# Reading side-chain swaps in a minibinder for a Pedobacter DUF4920 protein

The target is a DUF4920 domain-containing protein from Pedobacter, possibly a single domain of it.

Target sequence: MKPAAQMEAAMGDKKTVDMKIEGKVVDVCKKKGCWMTLQMPNGDPMRVTFKDYAFFMPMDIVGKNVVLDGIAKKQTISVETLRHYAEDAKKSPEEVAKITDPKKELAFEAKGVVILDK

Starting minibinder: GRERILEIFERMYEAFEKNFESITLADFRRMSREFLRNAAAYLATVSGPERKILLAAYNQIVILEAISEKTFEEYKERIREVIARYYLEFRRQ

Computed backbone of the complex, before any changes:
Amino acid sequence: MKPAAQMEAAMGDKKTVDMKIEGKVVDVCKKKGCWMTLQMPNGDPMRVTFKDYAFFMPMDIVGKNVVLDGIAKKQTISVETLRHYAEDAKKSPEEVAKITDPKKELAFEAKGVVILDK
Amino acid sequence: GRERILEIFERMYEAFEKNFESITLADFRRMSREFLRNAAAYLATVSGPERKILLAAYNQIVILEAISEKTFEEYKERIREVIARYYLEFRRQ
């Protein structure tokens, strides 16, 4: 088991790694198809989804420490996808055109969860 | 086995369907603990679609055990829907 802060280092060059991590919940999805986010050292919270089914995540877990068993992932969000996000956010065509690089993002797909400080 | 966990799951389902107005957080937690204990044992022995459904239900209930009284009362109907969905899917396996 590793702190979520050490997840990327533990992955090395691999795109997916089975891993057990520990982290603090920062936010939760309030709608169906839900996710939660874990605190990360760079200030950008990491998205966590559950394998196979969308769960609802109560606000009560925000701020709690959890242990997750699952799959650590490196994702690359394509320029095309980033531009679609910007268009949906009503960015100008000029701003959209400035998006020229894909974005690397860490994510975690959980198979199991334990809430440590219930 | 499967029959034991199905009976426990059915009791949770029926409690929310038949006693919705009176069910308390304490009732929910008691039933959830019994479900989690028995489901964990059974999950070690199963595979395929049955395992996927039971594991999803297991994780959802682990998360729901963290709720406060206020959140339970606010979300009771959604909890009912989630339990019903997982139970009915599991029963059909």
């Amino acid at each position: 088991m590793k702190p979520a802060a050490q997840m990327e280092a533990a992955m090395g060059d691999k795109k997916t790694v089975d891993m057990k991590i520990e982290g603090k919940v920062v936010d939760v999805c309030k709608k169906k198809g839900c996710w939660m986010t874990l605190q990360m050292p760079n200030g950008d919270p990491m998205r966590v989804t559950f394998k196979d089914y969308a769960f609802f995540m109560p606000m009560d877990i925000v701020g709690k420490n959890v242990v997750l068993d699952g799959i650590a992932k490196k994702q690359t969000i394509s320029v095309e996808t980033l531009r679609h996000y910007a268009e949906d956010a009503k960015k100008s065509p000029e701003e959209v055109a400035k998006i020229t690089d894909p974005k690397k993002e860490l994510a975690f797909e959980a198979k199991g969860v334990v809430i440590l400080d219930k | 086995g499967r029959e034991r966990i199905l009976e426990i799951f059915e009791r949770m389902y029926e409690a929310f369907e038949k006693n919705f107005e009176s069910i308390t957080l304490a009732d929910f937690r008691r039933m959830s603990r019994e479900f989690l204990r028995n489901a964990a044992a059974y999950l070690a022995t199963v595979s395929g679609p049955e395992r996927k459904i039971l594991l999803a239900a297991y994780n959802q209930i682990v998360i729901l055990e963290a709720i406060s009284e206020k959140t339970f009362e606010e979300y009771k109907e959604r909890i009912r829907e989630v339990i019903a969905r997982y139970y009915l899917e599991f029963r059909r396996q």

Every structure and every change in binding described here is a computed prediction, and none has been checked by experiment.

## 1. Position 56

Does swapping A to P at position 56 raise, lower or preserve the predicted binding of the starting design?

It lowers it. The binder's A56, in helix 3, rests against the target's Y53, and with proline there the complex cannot be modelled reliably. Proline lacks the backbone NH that a helix needs for hydrogen bonding, so it probably distorts this stretch. The starting sequence remains the working design, the best so far and the base for each new variant.

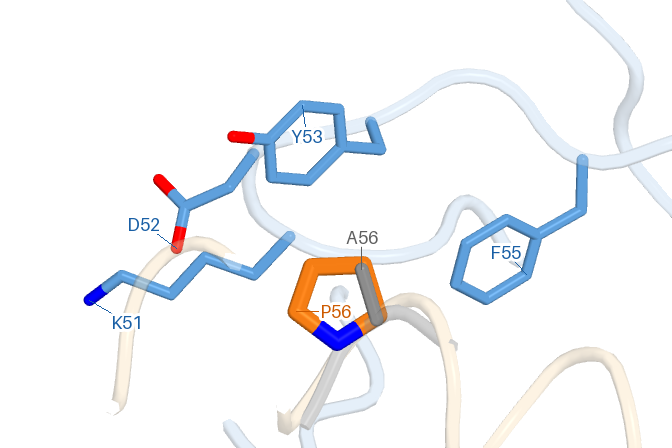
A to P at position 56, with the variant laid onto the earlier pose, shows the old side chain in gray, the new one in orange and target K51, D52, Y53 and F55 in blue. In every panel, a dashed line is a polar contact in that particular model; the description keeps to bonds found in a majority of the models.

## 2. Position 89

Does E to Q at position 89 make the binder stick better?

No, predicted binding becomes much worse. The binder's E89, in helix 4, has no lasting contact with the target in this design, yet the variant has no dependable placement. Glutamine keeps the shape and removes the charge, but the contacts do not explain so large a loss. E89 stays.

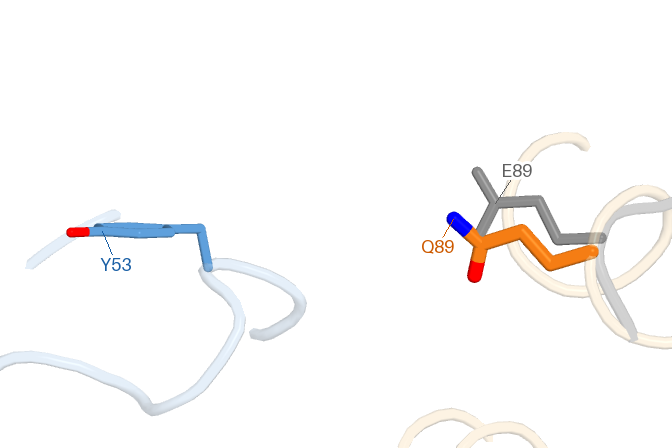
E to Q at position 89 is shown near target Y53.

## 3. Position 66

Is complex formation favored or disfavored by A to L at position 66?

The prediction is that it is disfavored. The binder's A66, late in helix 3, lies against target K64, and with leucine the docking becomes uncertain. A space that suits a methyl group may be too tight for a larger, branched side chain. The swap is dropped.

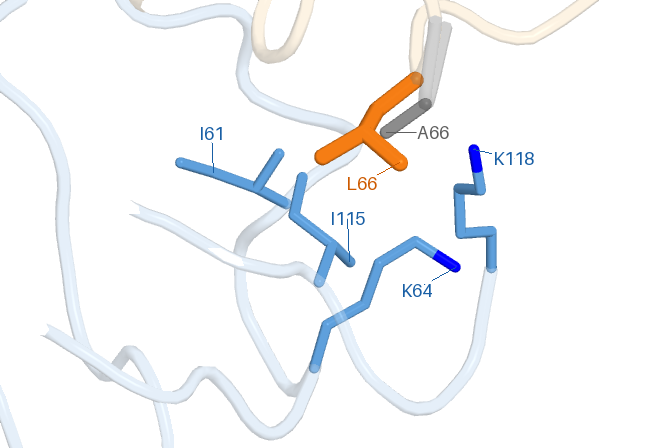
A to L at position 66, with the variant laid onto the earlier pose, is shown with target I61, K64, I115 and K118.

## 4. Position 12

Is it true that the variant with M to I at position 12 binds more poorly than the working design?

No, it is predicted to bind more strongly. Position 12 is in helix 1, and neither residue makes steady contact with the target. The visible gain is elsewhere, as binder Y86 now touches target F55. The stiffer isoleucine may adjust how the binder's helices sit together, though that is only an inference. I12 joins the working design.

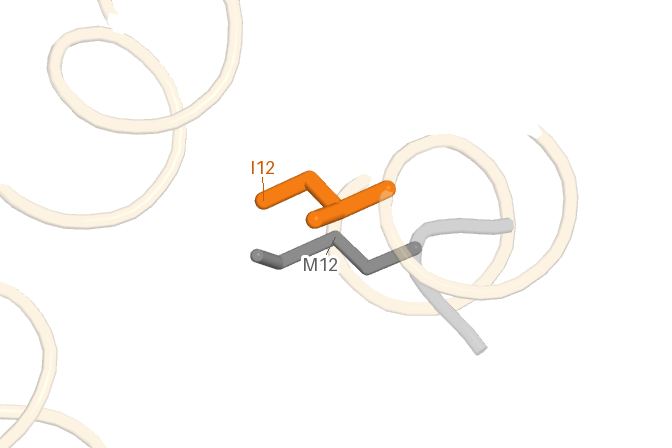
M to I at position 12 is shown with no target residue close enough to draw.

## 5. Position 65

If the working design acquires E to P at position 65, which way does binding move?

Sharply downward, by prediction. The binder's E65, in helix 3, forms a salt bridge with target K118, and the proline variant finds no convincing fit. The swap both removes the charge and puts a helix breaker beside interface residues, and the backbone disruption may well matter more. E65 is retained.

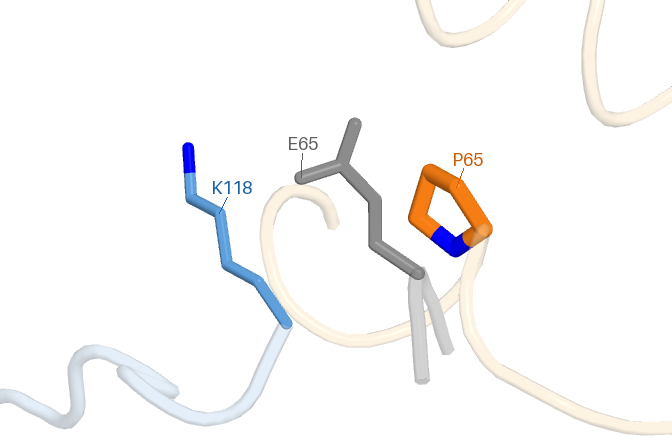
E to P at position 65 is shown with target K118.

## 6. Positions 59 and 63

Do N to L at position 59 and I to V at position 63 together raise, lower or preserve binding?

They lower predicted binding greatly. In helix 3, binder N59 touches target F55 and V113 and hydrogen bonds to the backbone of K111. Binder I63 nestles among target F55, M57, P58 and V113. Leucine's side chain cannot make that hydrogen bond, and valine fills less of the hydrophobic patch. No reliable complex emerges, and either swap could be responsible. Both are discarded.

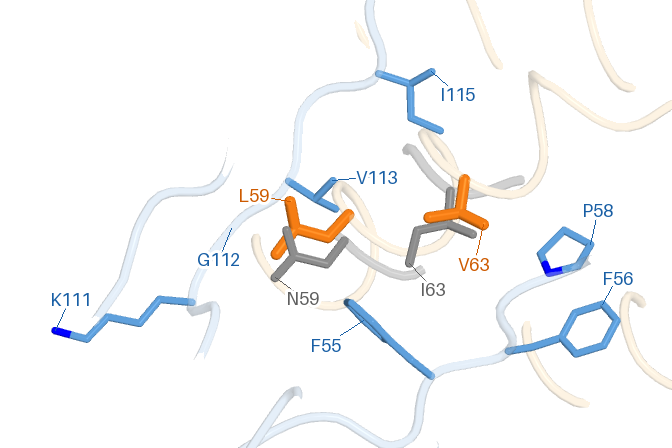
N to L at position 59 and I to V at position 63 are shown with target F55, F56, P58, K111, G112, V113 and I115.

## 7. Position 75

Does Y to H at position 75 help the binder hold the target?

Yes, predicted binding improves greatly. The binder's Y75, in helix 4, leans on target F56. Histidine keeps that contact, reaches target P58 and hydrogen bonds to target D60. Binder A66 also meets target D60 and I61, while binder I79 loses touch with F56. A smaller ring with polar nitrogens seems to suit a spot where hydrophobic surface borders an acidic residue. H75 is carried forward.

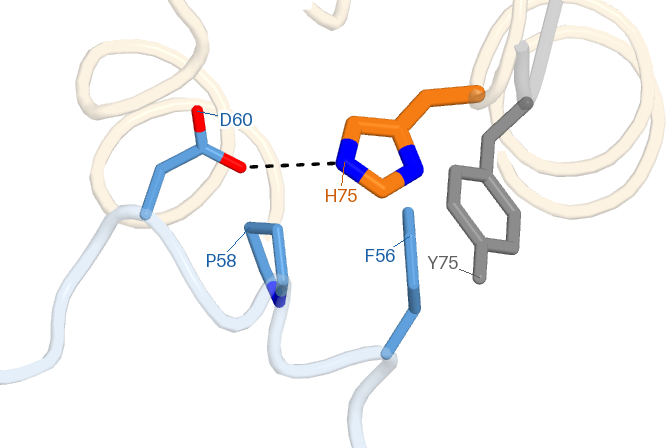
Y to H at position 75 is shown with target F56, P58 and D60.

## 8. Positions 59 and 68

Is the complex favored or disfavored by N to L at position 59 with S to Y at position 68?

It is strongly disfavored in the prediction, and its geometry becomes uncertain. Leucine again removes the side chain that bonds to the backbone of target K111. Binder S68, in the loop between helices 3 and 4, uses its own backbone to hydrogen bond to target D60, and a bulky tyrosine could displace that loop. The two effects cannot be separated, and neither swap is kept.

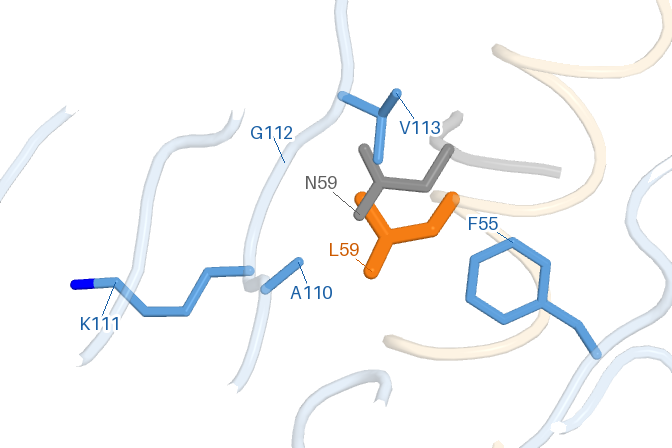
N to L at position 59 is shown with target F55, A110, K111, G112 and V113.

## 9. Positions 59 and 60

Does the variant with N to H at position 59 and Q to I at position 60 bind more poorly than the working design?

Yes, its predicted binding is far poorer. Binder Q60, in helix 3, normally lies against target F55 and F56 and hydrogen bonds to the F56 backbone, while N59 bonds to the K111 backbone. The variant docks differently: H59 bonds to target D69 and touches K111, and I60 meets target V114. The original amides may together set the helix's position, but this pair cannot show which matters more. The working design is unchanged.

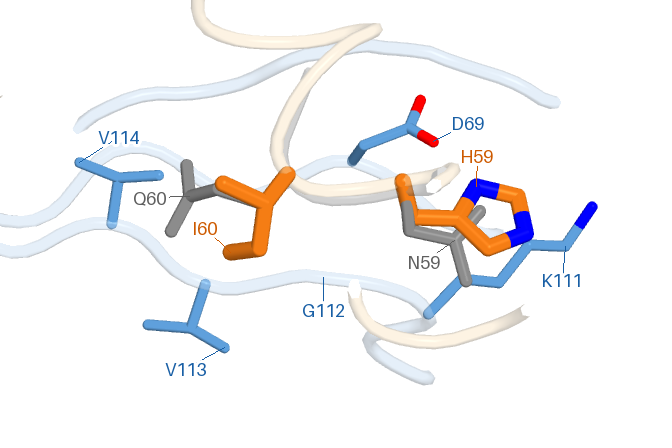
N to H at position 59 and Q to I at position 60, with the old binder laid onto the new pose, are shown with target D69, K111, G112, V113 and V114.

## 10. Position 60

Suppose the working design takes Q to F at position 60: where does binding go?

The prediction falls steeply, and the binder has no trustworthy placement. An aromatic ring might seem a natural partner for target F55 and F56. But glutamine already touches both and also hydrogen bonds to the F56 backbone, which a phenyl ring cannot do. The lost bond, the added bulk or both probably account for the drop. Q60 stays.

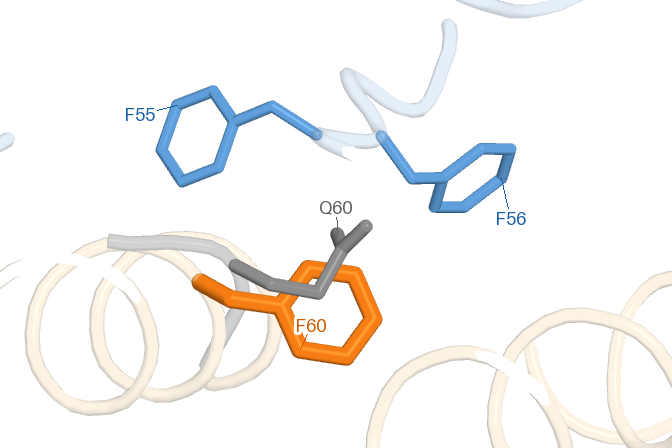
Q to F at position 60 is shown with target F55 and F56.

## 11. Positions 79 and 86

Do I to V at position 79 and Y to F at position 86 raise, lower or preserve binding?

They raise predicted binding. Both trim side chains in helix 4. Binder V79 touches target F56, where I79 had no steady contact, and F86 keeps the tyrosine's contacts with target Y53 and F55. Binder V82 also meets F56, and binder R85 hydrogen bonds to the backbone of target A54. In exchange, binder A66 leaves target D60 and I61, and H75 leaves target P58.

Helix 4 may be settling closer to the target's aromatic loop, though neither swap can be credited alone. Both enter the working design.

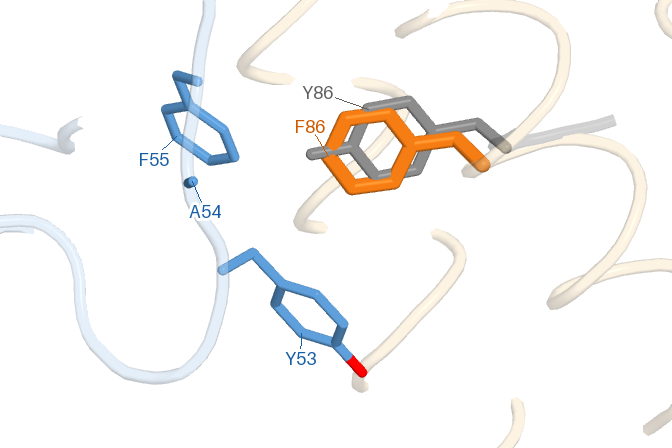
Y to F at position 86 is shown with target Y53, A54 and F55.

## 12. Position 60

On this updated design, does Q to F at position 60 make the binder stick better?

No, predicted binding is again much worse. This time the contacts can be read: F60 touches target F55 and F56 but makes no bond to the F56 backbone. Binder K52 also loses its salt bridge to target D52 and its contact with Y53, and binder A56 leaves target F55. The ring appears to unseat the neighboring part of helix 3, and the swap is rejected.

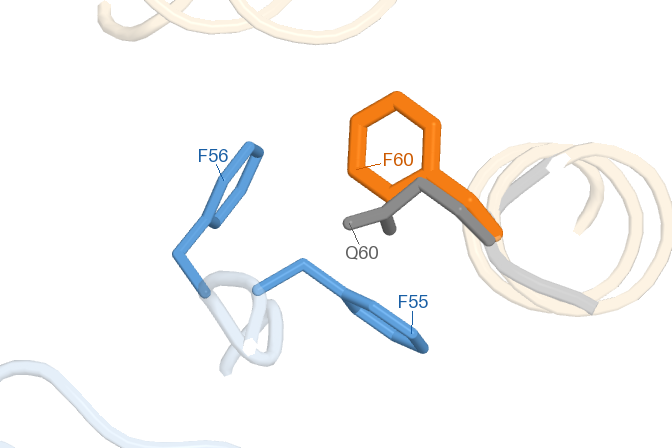
Q to F at position 60 is shown in the updated design with target F55 and F56.

## 13. Position 52

Is complex formation favored or disfavored by K to N at position 52?

Neither, as predicted binding is about the same. Binder K52, in helix 3, lies against target D52 and Y53 and forms a salt bridge with D52. Asparagine only grazes Y53, and binder E89 loses a hydrogen bond it now makes to that tyrosine. These interactions seem dispensable, perhaps because water competes for exposed polar groups. With no gain, the working design keeps K52.

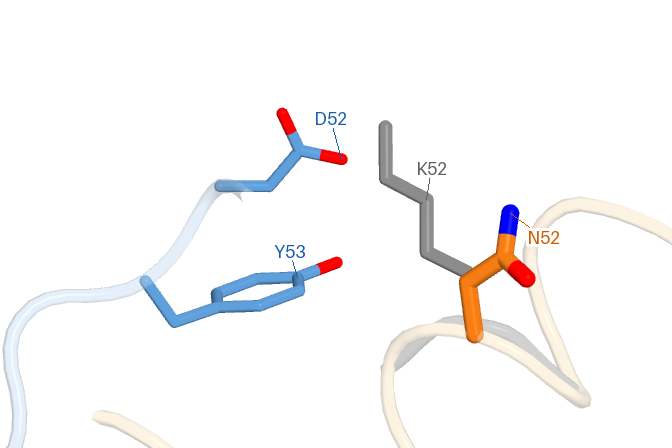
K to N at position 52 is shown with target D52 and Y53.

## 14. Position 56

Is it true that A to K at position 56 weakens binding?

Yes, and the predicted loss is large. Binder A56 fits against target Y53 and F55, whereas K56 has no stable contact and the binder shifts to a different pose. A long, charged side chain probably cannot fit where a methyl group meets these rings. Together with the proline result, this suggests the site needs a small residue that supports the helix. A56 stays.

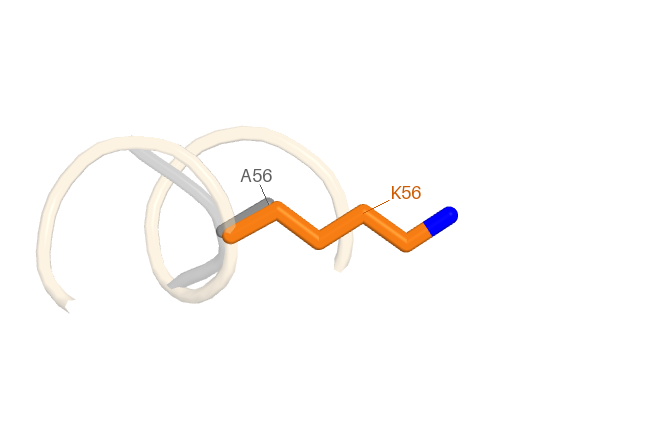
A to K at position 56, with the old binder laid onto the new pose, is shown with no target residue close enough to draw.

## 15. Position 52

If the working design acquires K to Y at position 52, which way does binding move?

Far downward, according to the prediction. Tyrosine touches target D52 and replaces the salt bridge with a hydrogen bond. Farther away, binder A66 loses target K64, and binder V79 and V82 lose target F56. Since asparagine gave up the salt bridge without harm, the likelier cause is that the bulky ring shifts the binder on the target. This swap is dropped.

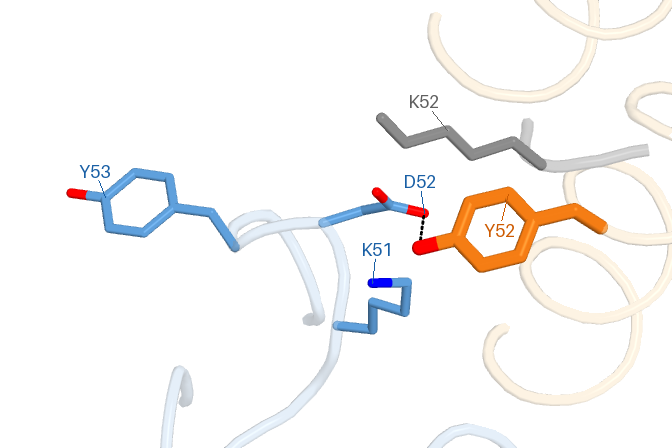
K to Y at position 52 is shown with target K51, D52 and Y53.

## 16. Positions 60 and 89

Do Q to F at position 60 and E to M at position 89 together raise, lower or preserve binding?

They lower predicted binding greatly, leaving no well-defined complex. The swaps remove the groups that hydrogen bond to the target's F56 backbone and to its Y53. Phenylalanine at position 60 is already very damaging alone, so the result says little about methionine at 89. Neither is adopted.

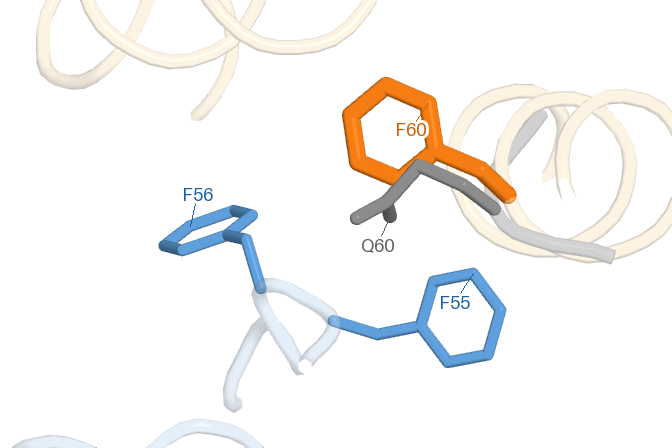
Q to F at position 60 is shown for the paired variant with target F55 and F56.

## 17. Position 65

Does E to D at position 65 make the binder stick better?

No, predicted binding stays roughly where it was. Binder E65 now only brushes target K118, while the shorter aspartate rests against it and forms a salt bridge. The new charge pair brings no clear benefit, which suggests that proline's earlier damage came mainly through the backbone. E65 remains.

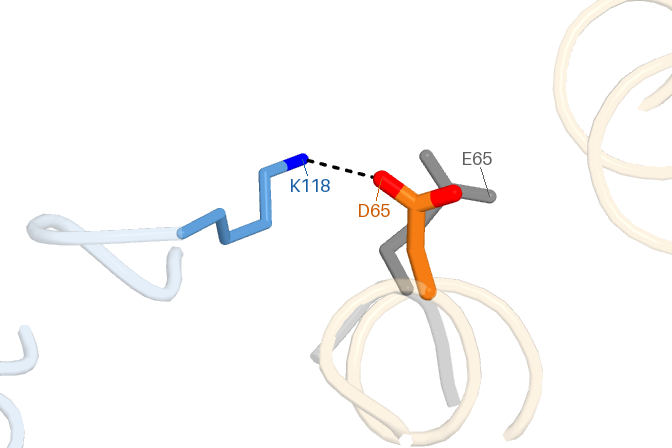
E to D at position 65 is shown with target K118.

## 18. Position 89

Is the complex favored or disfavored by E to S at position 89?

Neither, since the prediction hardly changes. Binder E89 hydrogen bonds to target Y53, and serine has no steady contact with the target. Neither the bond nor the charge appears necessary in this design, which leaves the large loss with glutamine in the starting design unexplained. The working design keeps E89.

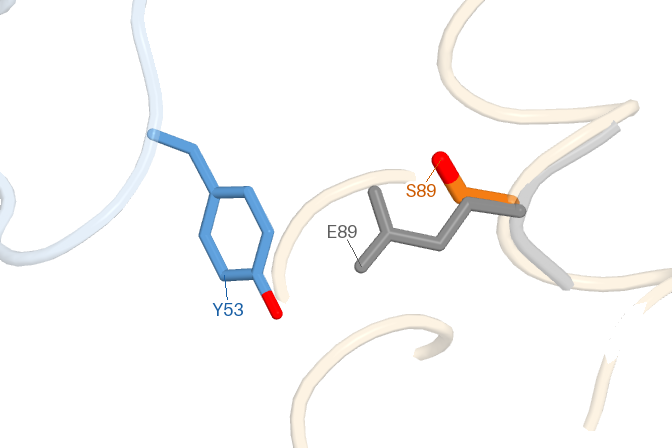
E to S at position 89 is shown with target Y53.

## What the predictions favor

The best design overall comes from variant 11. It carries M to I at position 12, Y to H at position 75, I to V at position 79 and Y to F at position 86. Its interface is modelled with confidence, and it is predicted to bind far better than the starting design.

Final minibinder: GRERILEIFERIYEAFEKNFESITLADFRRMSREFLRNAAAYLATVSGPERKILLAAYNQIVILEAISEKTFEEHKERVREVIARFYLEFRRQ

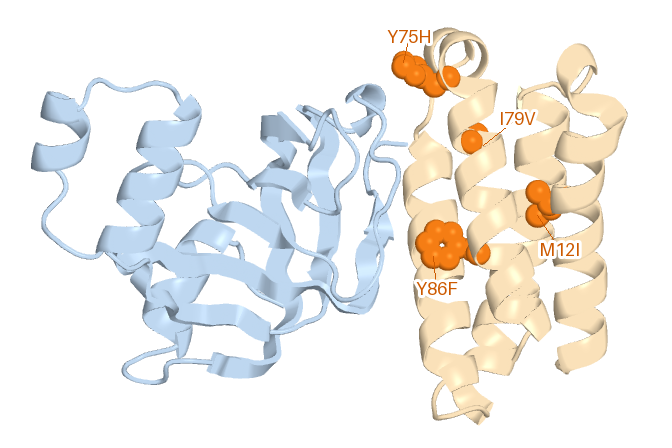
The whole final complex is shown with the target in pale blue, the binder in pale orange and the side chains that differ from the start as orange spheres.

The predictions favor a binder that lays helices 3 and 4 over the target's loop from Y53 to P58 and reaches the strand around V113. On helix 3, they favor small residues at positions 56 and 66, hydrophobic V62, I63 and L64, and amides at 59 and 60 that hydrogen bond to the target's backbone. The evidence is firmest for Q60, since N59 and I63 change only in paired swaps and V62 and L64 are untested. Binder S68 and T71 provide polar partners for target D60.

On helix 4, the predictions favor compact side chains around target F56, namely H75, V79 and V82, with aromatic F86 against target Y53 and F55. Histidine at 75 gives the largest predicted gain, although its bond to D60 is absent from the final model. Away from the interface, isoleucine is preferred to methionine at position 12.

The polar contacts at binder positions 52, 65 and 89 seem to add little, though these sites do not accept every replacement. The predictions argue against proline in helix 3, bulky side chains at 52, 56 and 66, and trading the backbone hydrogen bond of Q60 for an aromatic ring.